# Mutating an antibody Fv against a Pseudomonas DUF1652 domain-containing protein

Target sequence: MDTMSKSELEAVLSNHLPQCAIVCSVNVDSTLSIEVTSPDKHQFTIANVDRRQYCGEAGTSRLVHEILKEMVMSRQSSNLT

Starting Fv, with heavy (H:) and light (L:) chains each numbered sequentially: VH: QVQLQESGPGLVKPSETLSLTCTVSGFINIYDQYHWVRQAPGKGLEWLGVIWGFGFTNYNTPFTSRLTISVDTSKNQFSLKLSSVTAADTAVYYCARADPLMNAHWGQGTLVTVSS VL: EIVLTQSPDFQSVTPKEKVTITCRASQSVLTNLHWYQQKPDQSPKLLIKHASELQSGIPSRFSGSGSGTDFTLTINSLEAEDAATYYCQQLRSFPMTFGQGTKLEIK

Structure prediction before any mutation:
């Protein structure tokens, strides 16, 4: 089973979300935290990402959609304060 | 297959507001980008702005004071309003959709002429 | 704003020859660059996304290459239906921008 490195995942995500800044960091348990800065400077993090669940083209697509979902949800939570 | 269709008046008077609607077959996906692009006769393509299905917008710098892009998910439509038009705004206006994988689909375009 | 400069502006080409169109960005766009073909009275048609990914239904004589600031669209063995205007588009940063276009005609 081949999983992408942190840097490879950053490159793939940056290609699919070209107007965003993507920074991945490795957690103690080997999961990733993906820090996203959207074009309007809104920031959020996808925590505890297990790279094994996002392999291949279909896995990348799922992860991109989860990032986009969080981009929406994190704004709604901020707006409801 | 996703299809897009521009609609609106083909003639607009100077100083008035140009208003166009793009109807999307299927539904407005909150994660997709919905763009307006125009092309003056005999000229190149000019990006006007974008709205995401979730409502965030970004406009090209010369248009920030005159341009509004909006989305109506219940009608599967997104819209352009360009205020204070002049003859320089005469162009073919295209709507376009880009999914999160950056596949793009374009409408057929609609000519808008700004003339007295 | 990232300016895209295409070269040449215009080229008259003999059928079956190789055509090369360049797009230079004023700052790096990584590989976030698309190529479009536009025929008269038609909407633009996406040929290549992300600098080099040929789209479904596009003939294999089209290819794209490059990263950063320098990009190339190549048509190997030009055919008559390839007469059109070609645009590059960057998607790296807002505002999104297009190159000025390259018009190809058949001799």
């Amino acid at each position: 089973m081949d999983t992408m490195s942190k840097s490879e995942l950053e490159a793939v995500l940056s290609n699919h979300l070209p107007q965003c800044a993507i920074v991945c960091s490795v957690n103690v348990d080997s999961t990733l935290s993906i820090e996203v800065t959207s074009p309007d400077k809104h920031q959020f993090t996808i925590a505890n990402v297990d790279r094994r669940q996002y392999c291949g083209e279909a896995g990348t697509s799922r992860l991109v959609h989860e990032i986009l979902k969080e981009m929406v949800m994190s704004r709604q939570s901020s707006n409801l304060t | 297959q996703v299809q897009l269709q521009e609609s609106g008046p083909g003639l607009v008077k100077p100083s008035e507001t140009l208003s166009l609607t793009c109807t999307v077959s299927g539904f407005i996906n909150i994660y997709d980008q919905y763009h307006w692009v125009r092309q003056a006769p005999g000229k190149g393509l000019e990006w006007l702005g974008v709205i995401w299905g979730f409502g965030f917008t970004n406009y090209n710098t010369p248009f920030t004071s005159r341009l509004t892009i909006s989305v109506d998910t219940s009608k599967n439509q997104f819209s352009l309003k360009l205020s204070s038009v002049t003859a320089a705004d005469t162009a073919v206006y295209y709507c376009a959709r880009a999914d999160p994988l950056m596949n793009a689909h374009w409408g057929q375009g609609t000519l808008v002429t700004v003339s007295s | 704003e990232i300016v895209l400069t295409q070269s040449p502006d215009f080229q008259s080409v003999t059928p079956k020859e190789k055509v090369t169109i360049t797009c230079r960005a004023s700052q790096s766009v990584l590989t976030n660059l698309h190529w479009y073909q536009q025929k008269p009275d038609q909407s633009p048609k996406l040929l290549i996304k992300h600098a080099s990914e040929l789209q479904s239904g596009i003939p294999s004589r089209f290819s794209g290459s490059g990263s950063g600031t320098d990009f190339t669209l190549t048509i190997n063995s030009l055919e008559a239906e390839d007469a059109a205007t070609y645009y590059c588009q960057q998607l790296r940063s807002f505002p999104m921008t297009f190159g000025q276009g390259t018009k190809l005609e058949i001799k």

Every structure and binding outcome here is predicted by computation, and none has been measured.

## CDR-H1 and the light-chain loops

Does combining Y to F at position H:31, T to L at L:31 and R to L at L:92 do anything to binding? Yes, it is predicted to weaken it. In the starting design, H:Y31 rests against the target's H65, L68 and K69, while L:T31 hydrogen-bonds to target N15 and L:R92 to the backbone of target P18. Each mutation removes a polar group, which may be costly, but the mutant cannot be placed reliably enough to tell.

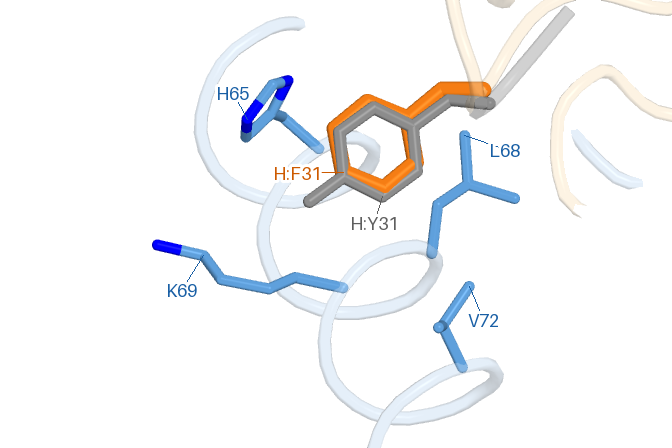
Y to F at position H:31, with the old side chain gray, the new one orange and target H65, L68, K69 and V72 blue. Dashes in these pictures mark polar contacts in a single prediction; a bond that most other predictions lack is treated as absent in the text.

Do Y to D at position H:31, M to Y at H:102 and R to V at L:92 together favour or disfavour binding? They strongly disfavour predicted binding, and the mutant's position is uncertain. Aspartate puts a short, charged group where a ring met target L68, tyrosine adds bulk where H:M102 met target P18, and valine cannot replace arginine's hydrogen bond. Any of these could contribute.

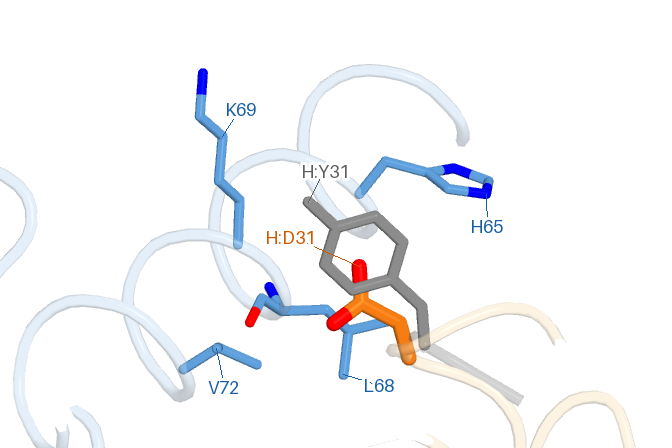
Y to D at position H:31, overlaid on the earlier design's pose, with target H65, L68, K69 and V72.

With Y to W at position H:31, F to Y at H:54 and T to Y at L:31, does the Fv bind more tightly than the running best? No, predicted binding is weaker. All three side chains grow, including H:F54, which lay against the target's M71 and V72. Crowding is plausible, as is losing the L:T31 bond to target N15, though no dependable complex confirms either.

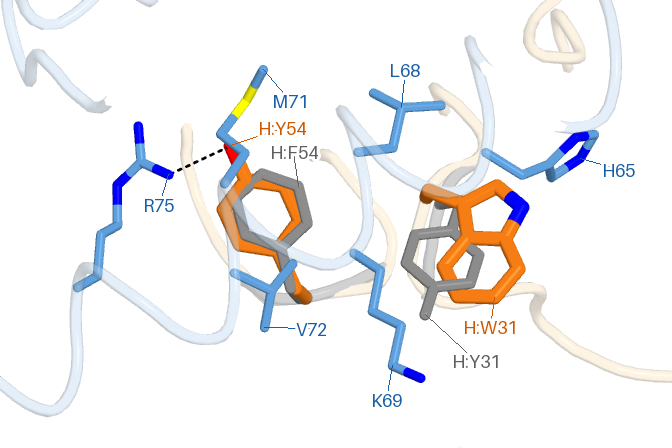
Y to W at position H:31 and F to Y at H:54, with target H65, L68, K69, M71, V72 and R75.

Does the mutant with N to F at position L:32, H to F at L:50 and F to L at L:94 lose affinity? Yes, computed affinity falls. L:N32 hydrogen-bonded to target N15, L:H50 leaned on that same residue, and L:F94 covered target Q19 and P39. The new arrangement is unresolved, but surrounding an amide with nonpolar rings could leave it short of bonding partners.

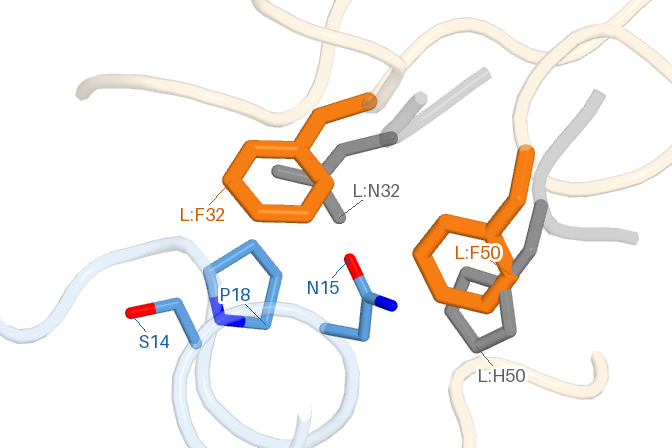
N to F at position L:32 and H to F at L:50, with target S14, N15 and P18.

## CDR-L3 and CDR-H3

Tighter or looser binding after M to E at position L:96? Looser, the prediction says. The methionine only grazed target Q19, and the mutant yields no trustworthy geometry. In this sequence, the cost of taking a charge out of water may go unrepaid.

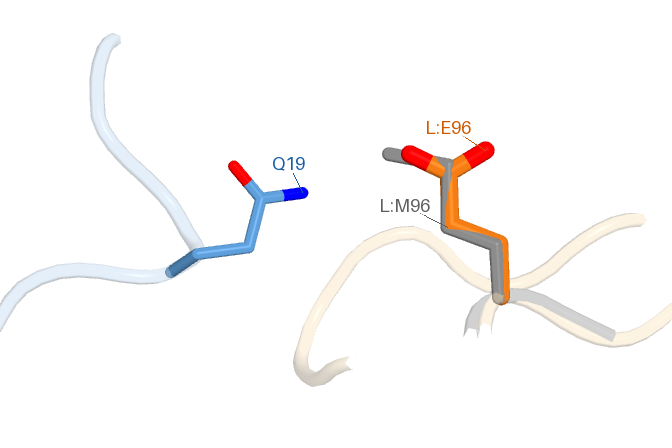
M to E at position L:96, overlaid on the earlier design's pose, with target Q19.

Does pairing P to F at position H:100 with R to Y at L:92 change binding at all? Yes, it greatly weakens modelled binding. H:P100 sat against the target's H65 and L68, where a phenyl ring may not fit, and tyrosine may fail to reproduce arginine's bond to the target P18 backbone. With the complex ill defined, both remain guesses.

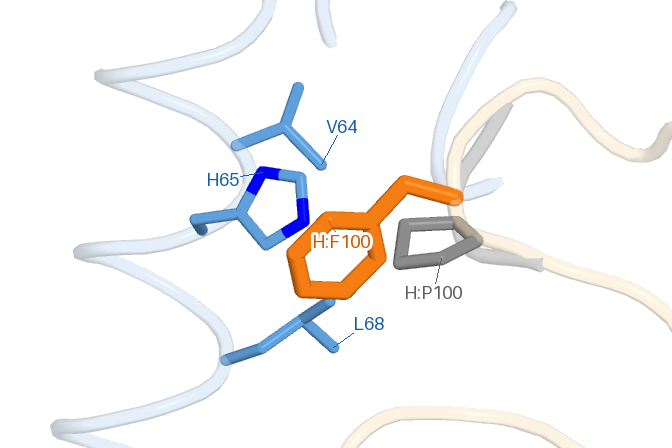
P to F at position H:100, overlaid on the earlier design's pose, with target V64, H65 and L68.

Is binding favoured or disfavoured by P to I at position H:100, E to T at L:53 and M to W at L:96? Neither, by prediction, so the starting design remains the running best. Isoleucine takes over proline's contacts with target H65 and L68, L:53 makes no lasting contact either way, and L:W96 only brushes target Q19, as methionine did. Elsewhere, L:L91 gains target P18 while H:F54 loses target M71, perhaps an even trade.

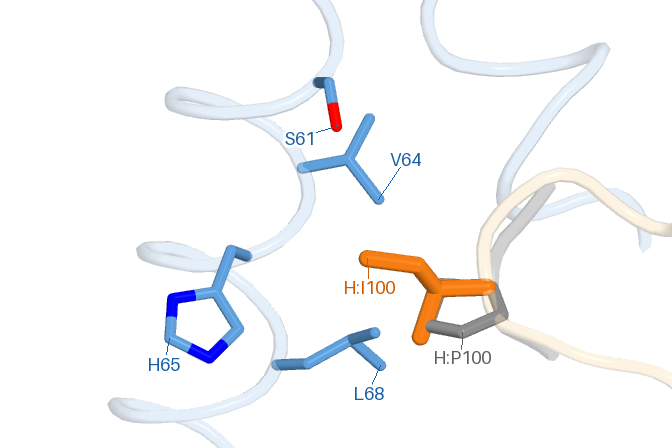
P to I at position H:100, with target S61, V64, H65 and L68.

## The interface rim and the heavy-chain loops

Do N to D at position H:29 and E to T at L:53 make a tighter binder than the running best? No, predicted binding is essentially unchanged, and neither is kept. Neither position engages the target steadily, before or after. L:N32 adds a hydrogen bond to the backbone of target S14 and L:L91 meets target P18, without evident benefit.

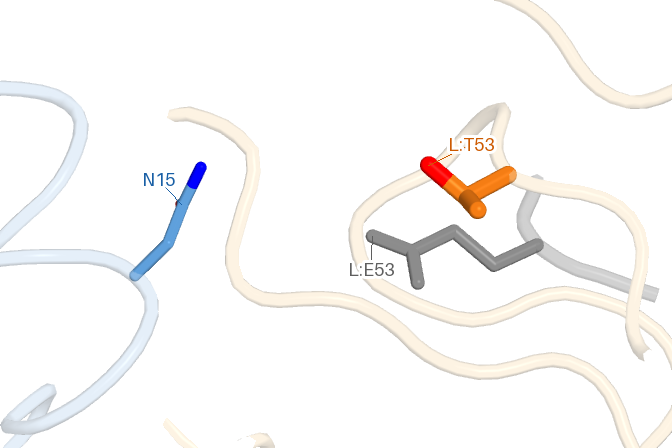
E to T at position L:53, with target N15.

Does T to I at position H:57 cost affinity? No, predicted affinity rises, and this mutant becomes the running best. Neither side chain holds a steady target contact, so the effect is probably indirect. H:W52 now lies against target M71, and the L:N32 bond to target S14 and the L:L91 contact with target P18 appear again. Those two also arose in the preceding neutral mutant, which makes better seating of CDR-H2 the likelier explanation.

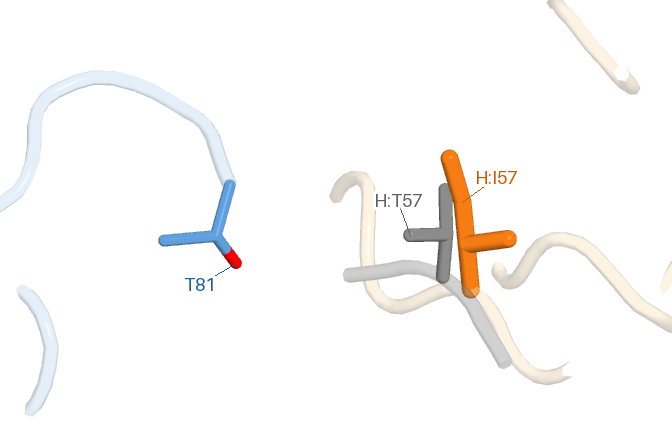
T to I at position H:57, with target T81.

Is binding tighter or looser after P to I at position H:100 and Q to L at L:55? Tighter, as modelled, and both mutations join the running best. Proline had been resting on target L68 alone, whereas isoleucine reaches target H65 too. L:55 has no persistent contact in either form, and H:W52 loses its contact with target P39. A branched aliphatic group may cover the helix better, but H:I100 also appeared in a neutral mutant, so L:L55 or the changed background may matter.

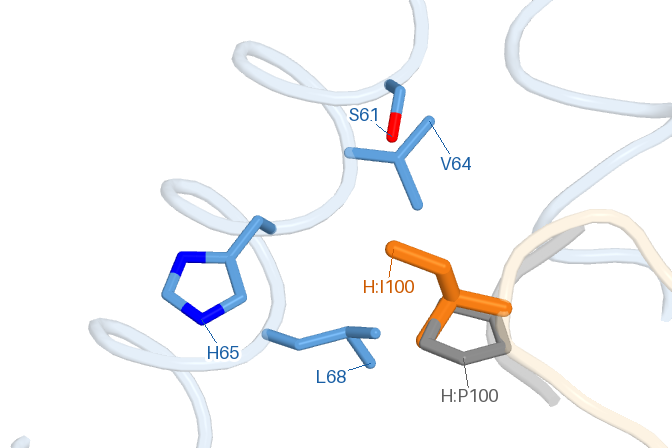
P to I at position H:100, with target S61, V64, H65 and L68.

Do Y to L at position H:31 and L to S at H:101 have any effect on binding? Yes, they are expected to weaken it. Leucine at H:31 keeps target H65, L68 and K69 but misses V72, which tyrosine reaches in the running best. Serine only skims target H16 and S61, where H:L101 fitted closely. Both smaller side chains appear to sacrifice packing, in unknown shares.

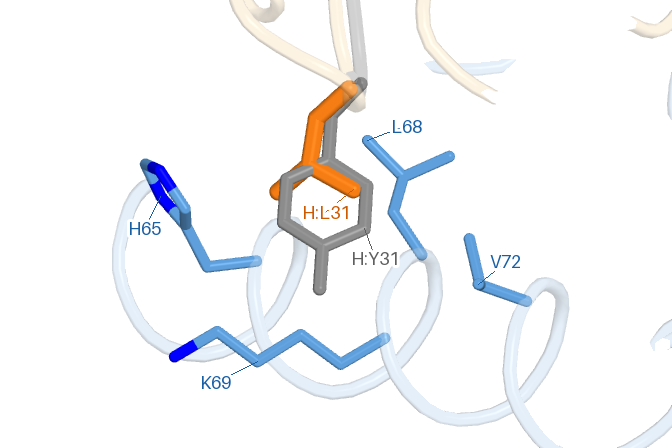
Y to L at position H:31, with target H65, L68, K69 and V72.

Does N to D at position H:29, on its own, favour or disfavour binding? It does neither in the prediction, and the running best stands. The two residues are similar in shape and neither has a stable target contact, so the added charge probably has little to act on.

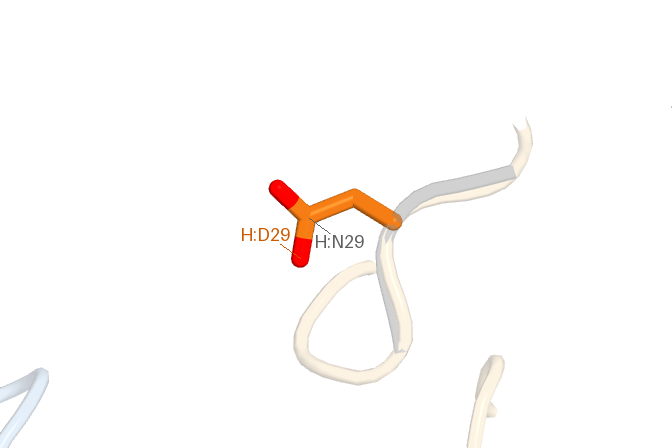
N to D at position H:29, with no target residue near enough to draw.

## The target's helices and loops

With Y to W at position H:31, L to T at L:91 and R to V at L:92, is binding tighter than in the running best? No, it is predicted to be far weaker, with no reliable placement on the target. L:L91 had covered target P18 and made a backbone hydrogen bond with target Q19, while L:R92 bonded to the backbone of target P18 and C20. Two short, branched replacements could disrupt that fit, and tryptophan could crowd the helix that H:Y31 spanned.

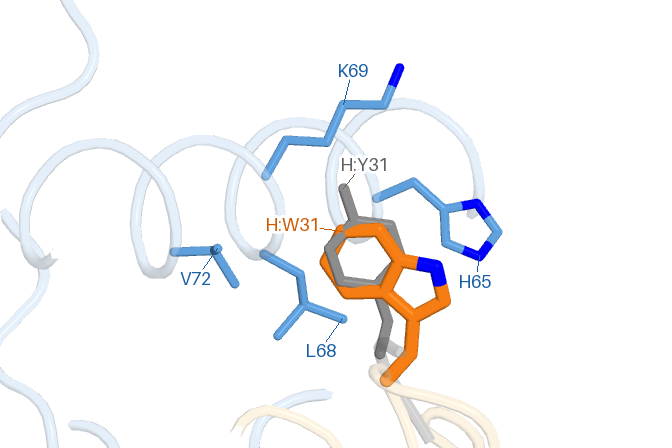
Y to W at position H:31, with target H65, L68, K69 and V72.

Is affinity lost with Y to H at position H:31 and N to S at L:32? Yes, the computed loss is large. Histidine retains target H65, L68 and K69 but falls short of V72. Serine gives up asparagine's hydrogen bonds to target S14 and N15 and scarcely reaches P18, while H:F54 parts from target R75. Losing contacts on both chains at once may explain the size of the drop.

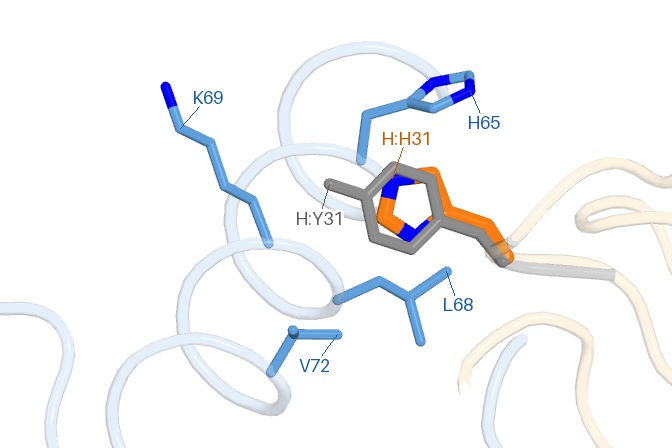
Y to H at position H:31, with target H65, L68, K69 and V72.

Tighter or looser after L to I at position L:91 and F to Y at L:94? Neither, really, in the model, so they are not carried forward. L:I91 preserves the contact with target P18 and the backbone bond with Q19, and L:Y94 still covers target Q19 and P39. H:W52 gains target P39 and H:F54 gains target M71, while L:R92 loses its bond to target C20. These conservative swaps seem to do the same jobs.

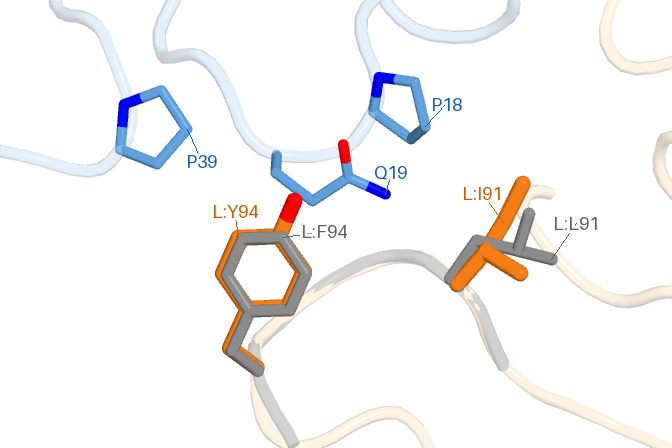
L to I at position L:91 and F to Y at L:94, with target P18, Q19 and P39.

Does combining N to D at position H:29, A to I at H:98 and M to E at L:96 do anything to binding? Yes, it strengthens predicted binding, and all three enter the running best. L:E96 hydrogen-bonds to target Q19, which methionine hardly touched, while H:29 and H:98 remain without steady contacts. H:W52 gains target P39, and L:R92 loses its bond to target C20. A carboxylate suits a glutamine amide, yet this same mutation alone hurt the starting design. It may need H:I98 or the earlier changes, or H:I98 may supply the gain indirectly.

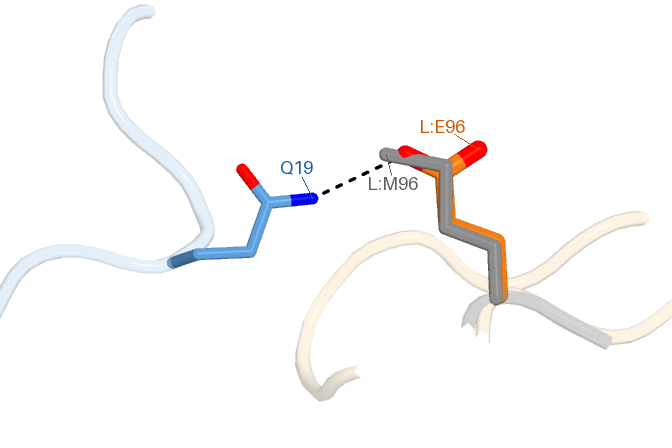
M to E at position L:96, with target Q19.

Do F to E at position H:54 and H to P at L:50 favour or disfavour binding? They sharply disfavour it in the prediction. H:F54 spanned the target's M71, V72 and R75, but glutamate keeps only V72, suggesting that this patch prefers a nonpolar surface despite its arginine. Proline still meets target N15, though it may distort CDR-L2. H:L101 also loses target S61, and any relief from separating the like charges of L:E53 and target E57 fails to compensate.

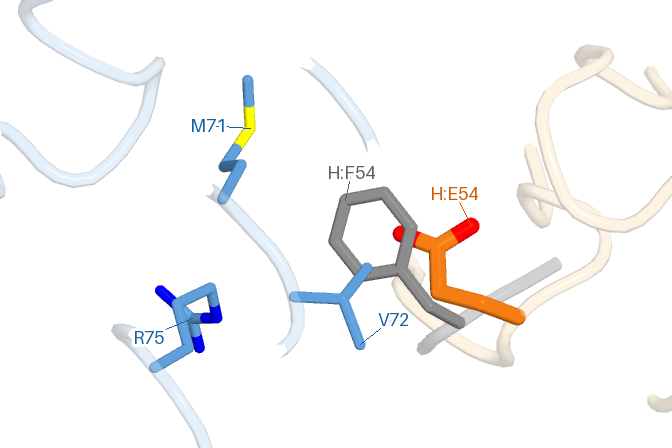
F to E at position H:54, with target M71, V72 and R75.

## The whole interface

The overall best design is predicted to bind far better than the start. It carries H:D29, H:I57, H:I98, H:I100, L:L55 and L:E96.

Its sequence: VH: QVQLQESGPGLVKPSETLSLTCTVSGFIDIYDQYHWVRQAPGKGLEWLGVIWGFGFINYNTPFTSRLTISVDTSKNQFSLKLSSVTAADTAVYYCARIDILMNAHWGQGTLVTVSS VL: EIVLTQSPDFQSVTPKEKVTITCRASQSVLTNLHWYQQKPDQSPKLLIKHASELLSGIPSRFSGSGSGTDFTLTINSLEAEDAATYYCQQLRSFPETFGQGTKLEIK

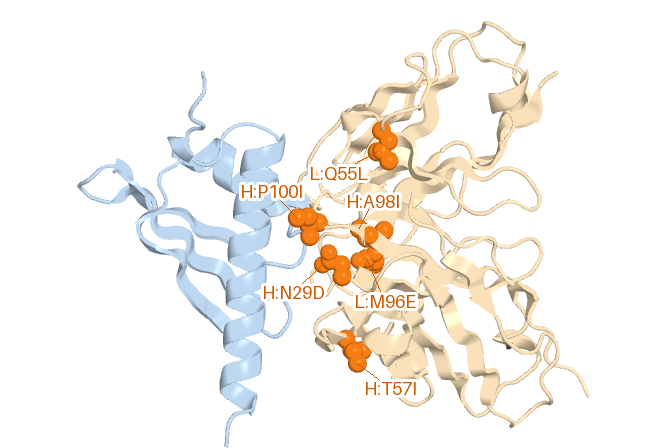
The final complex, with the target pale blue, the binder pale orange and side chains that differ from the start as orange spheres.

Along the target helix from S61 to R75, the predictions favour broad packing: tyrosine at H:31, aromatic rings at H:52 and H:54, and medium-sized aliphatic side chains at H:100 and H:101. Nearby, H:F56 covers target P39 and D40, and H:M102 covers target H16 and P18.

Around the target's S14 to Q19, they favour hydrogen-bonding side chains, namely L:T31, L:N32 and L:R92, supported by leucine or isoleucine at L:91 and phenylalanine or tyrosine at L:94. Glutamate at L:96 offers target Q19 a partner, but is favoured only alongside other changes. Positions outside steady contact also count, as isoleucine at H:57 shows.

The predictions argue against replacing H:Y31 or L:R92, removing the amide at L:32, shrinking H:L101, or placing an acid at H:54 or an aromatic ring at H:100. Each of those warnings comes from combined mutations, so the responsibility of any single position remains an inference.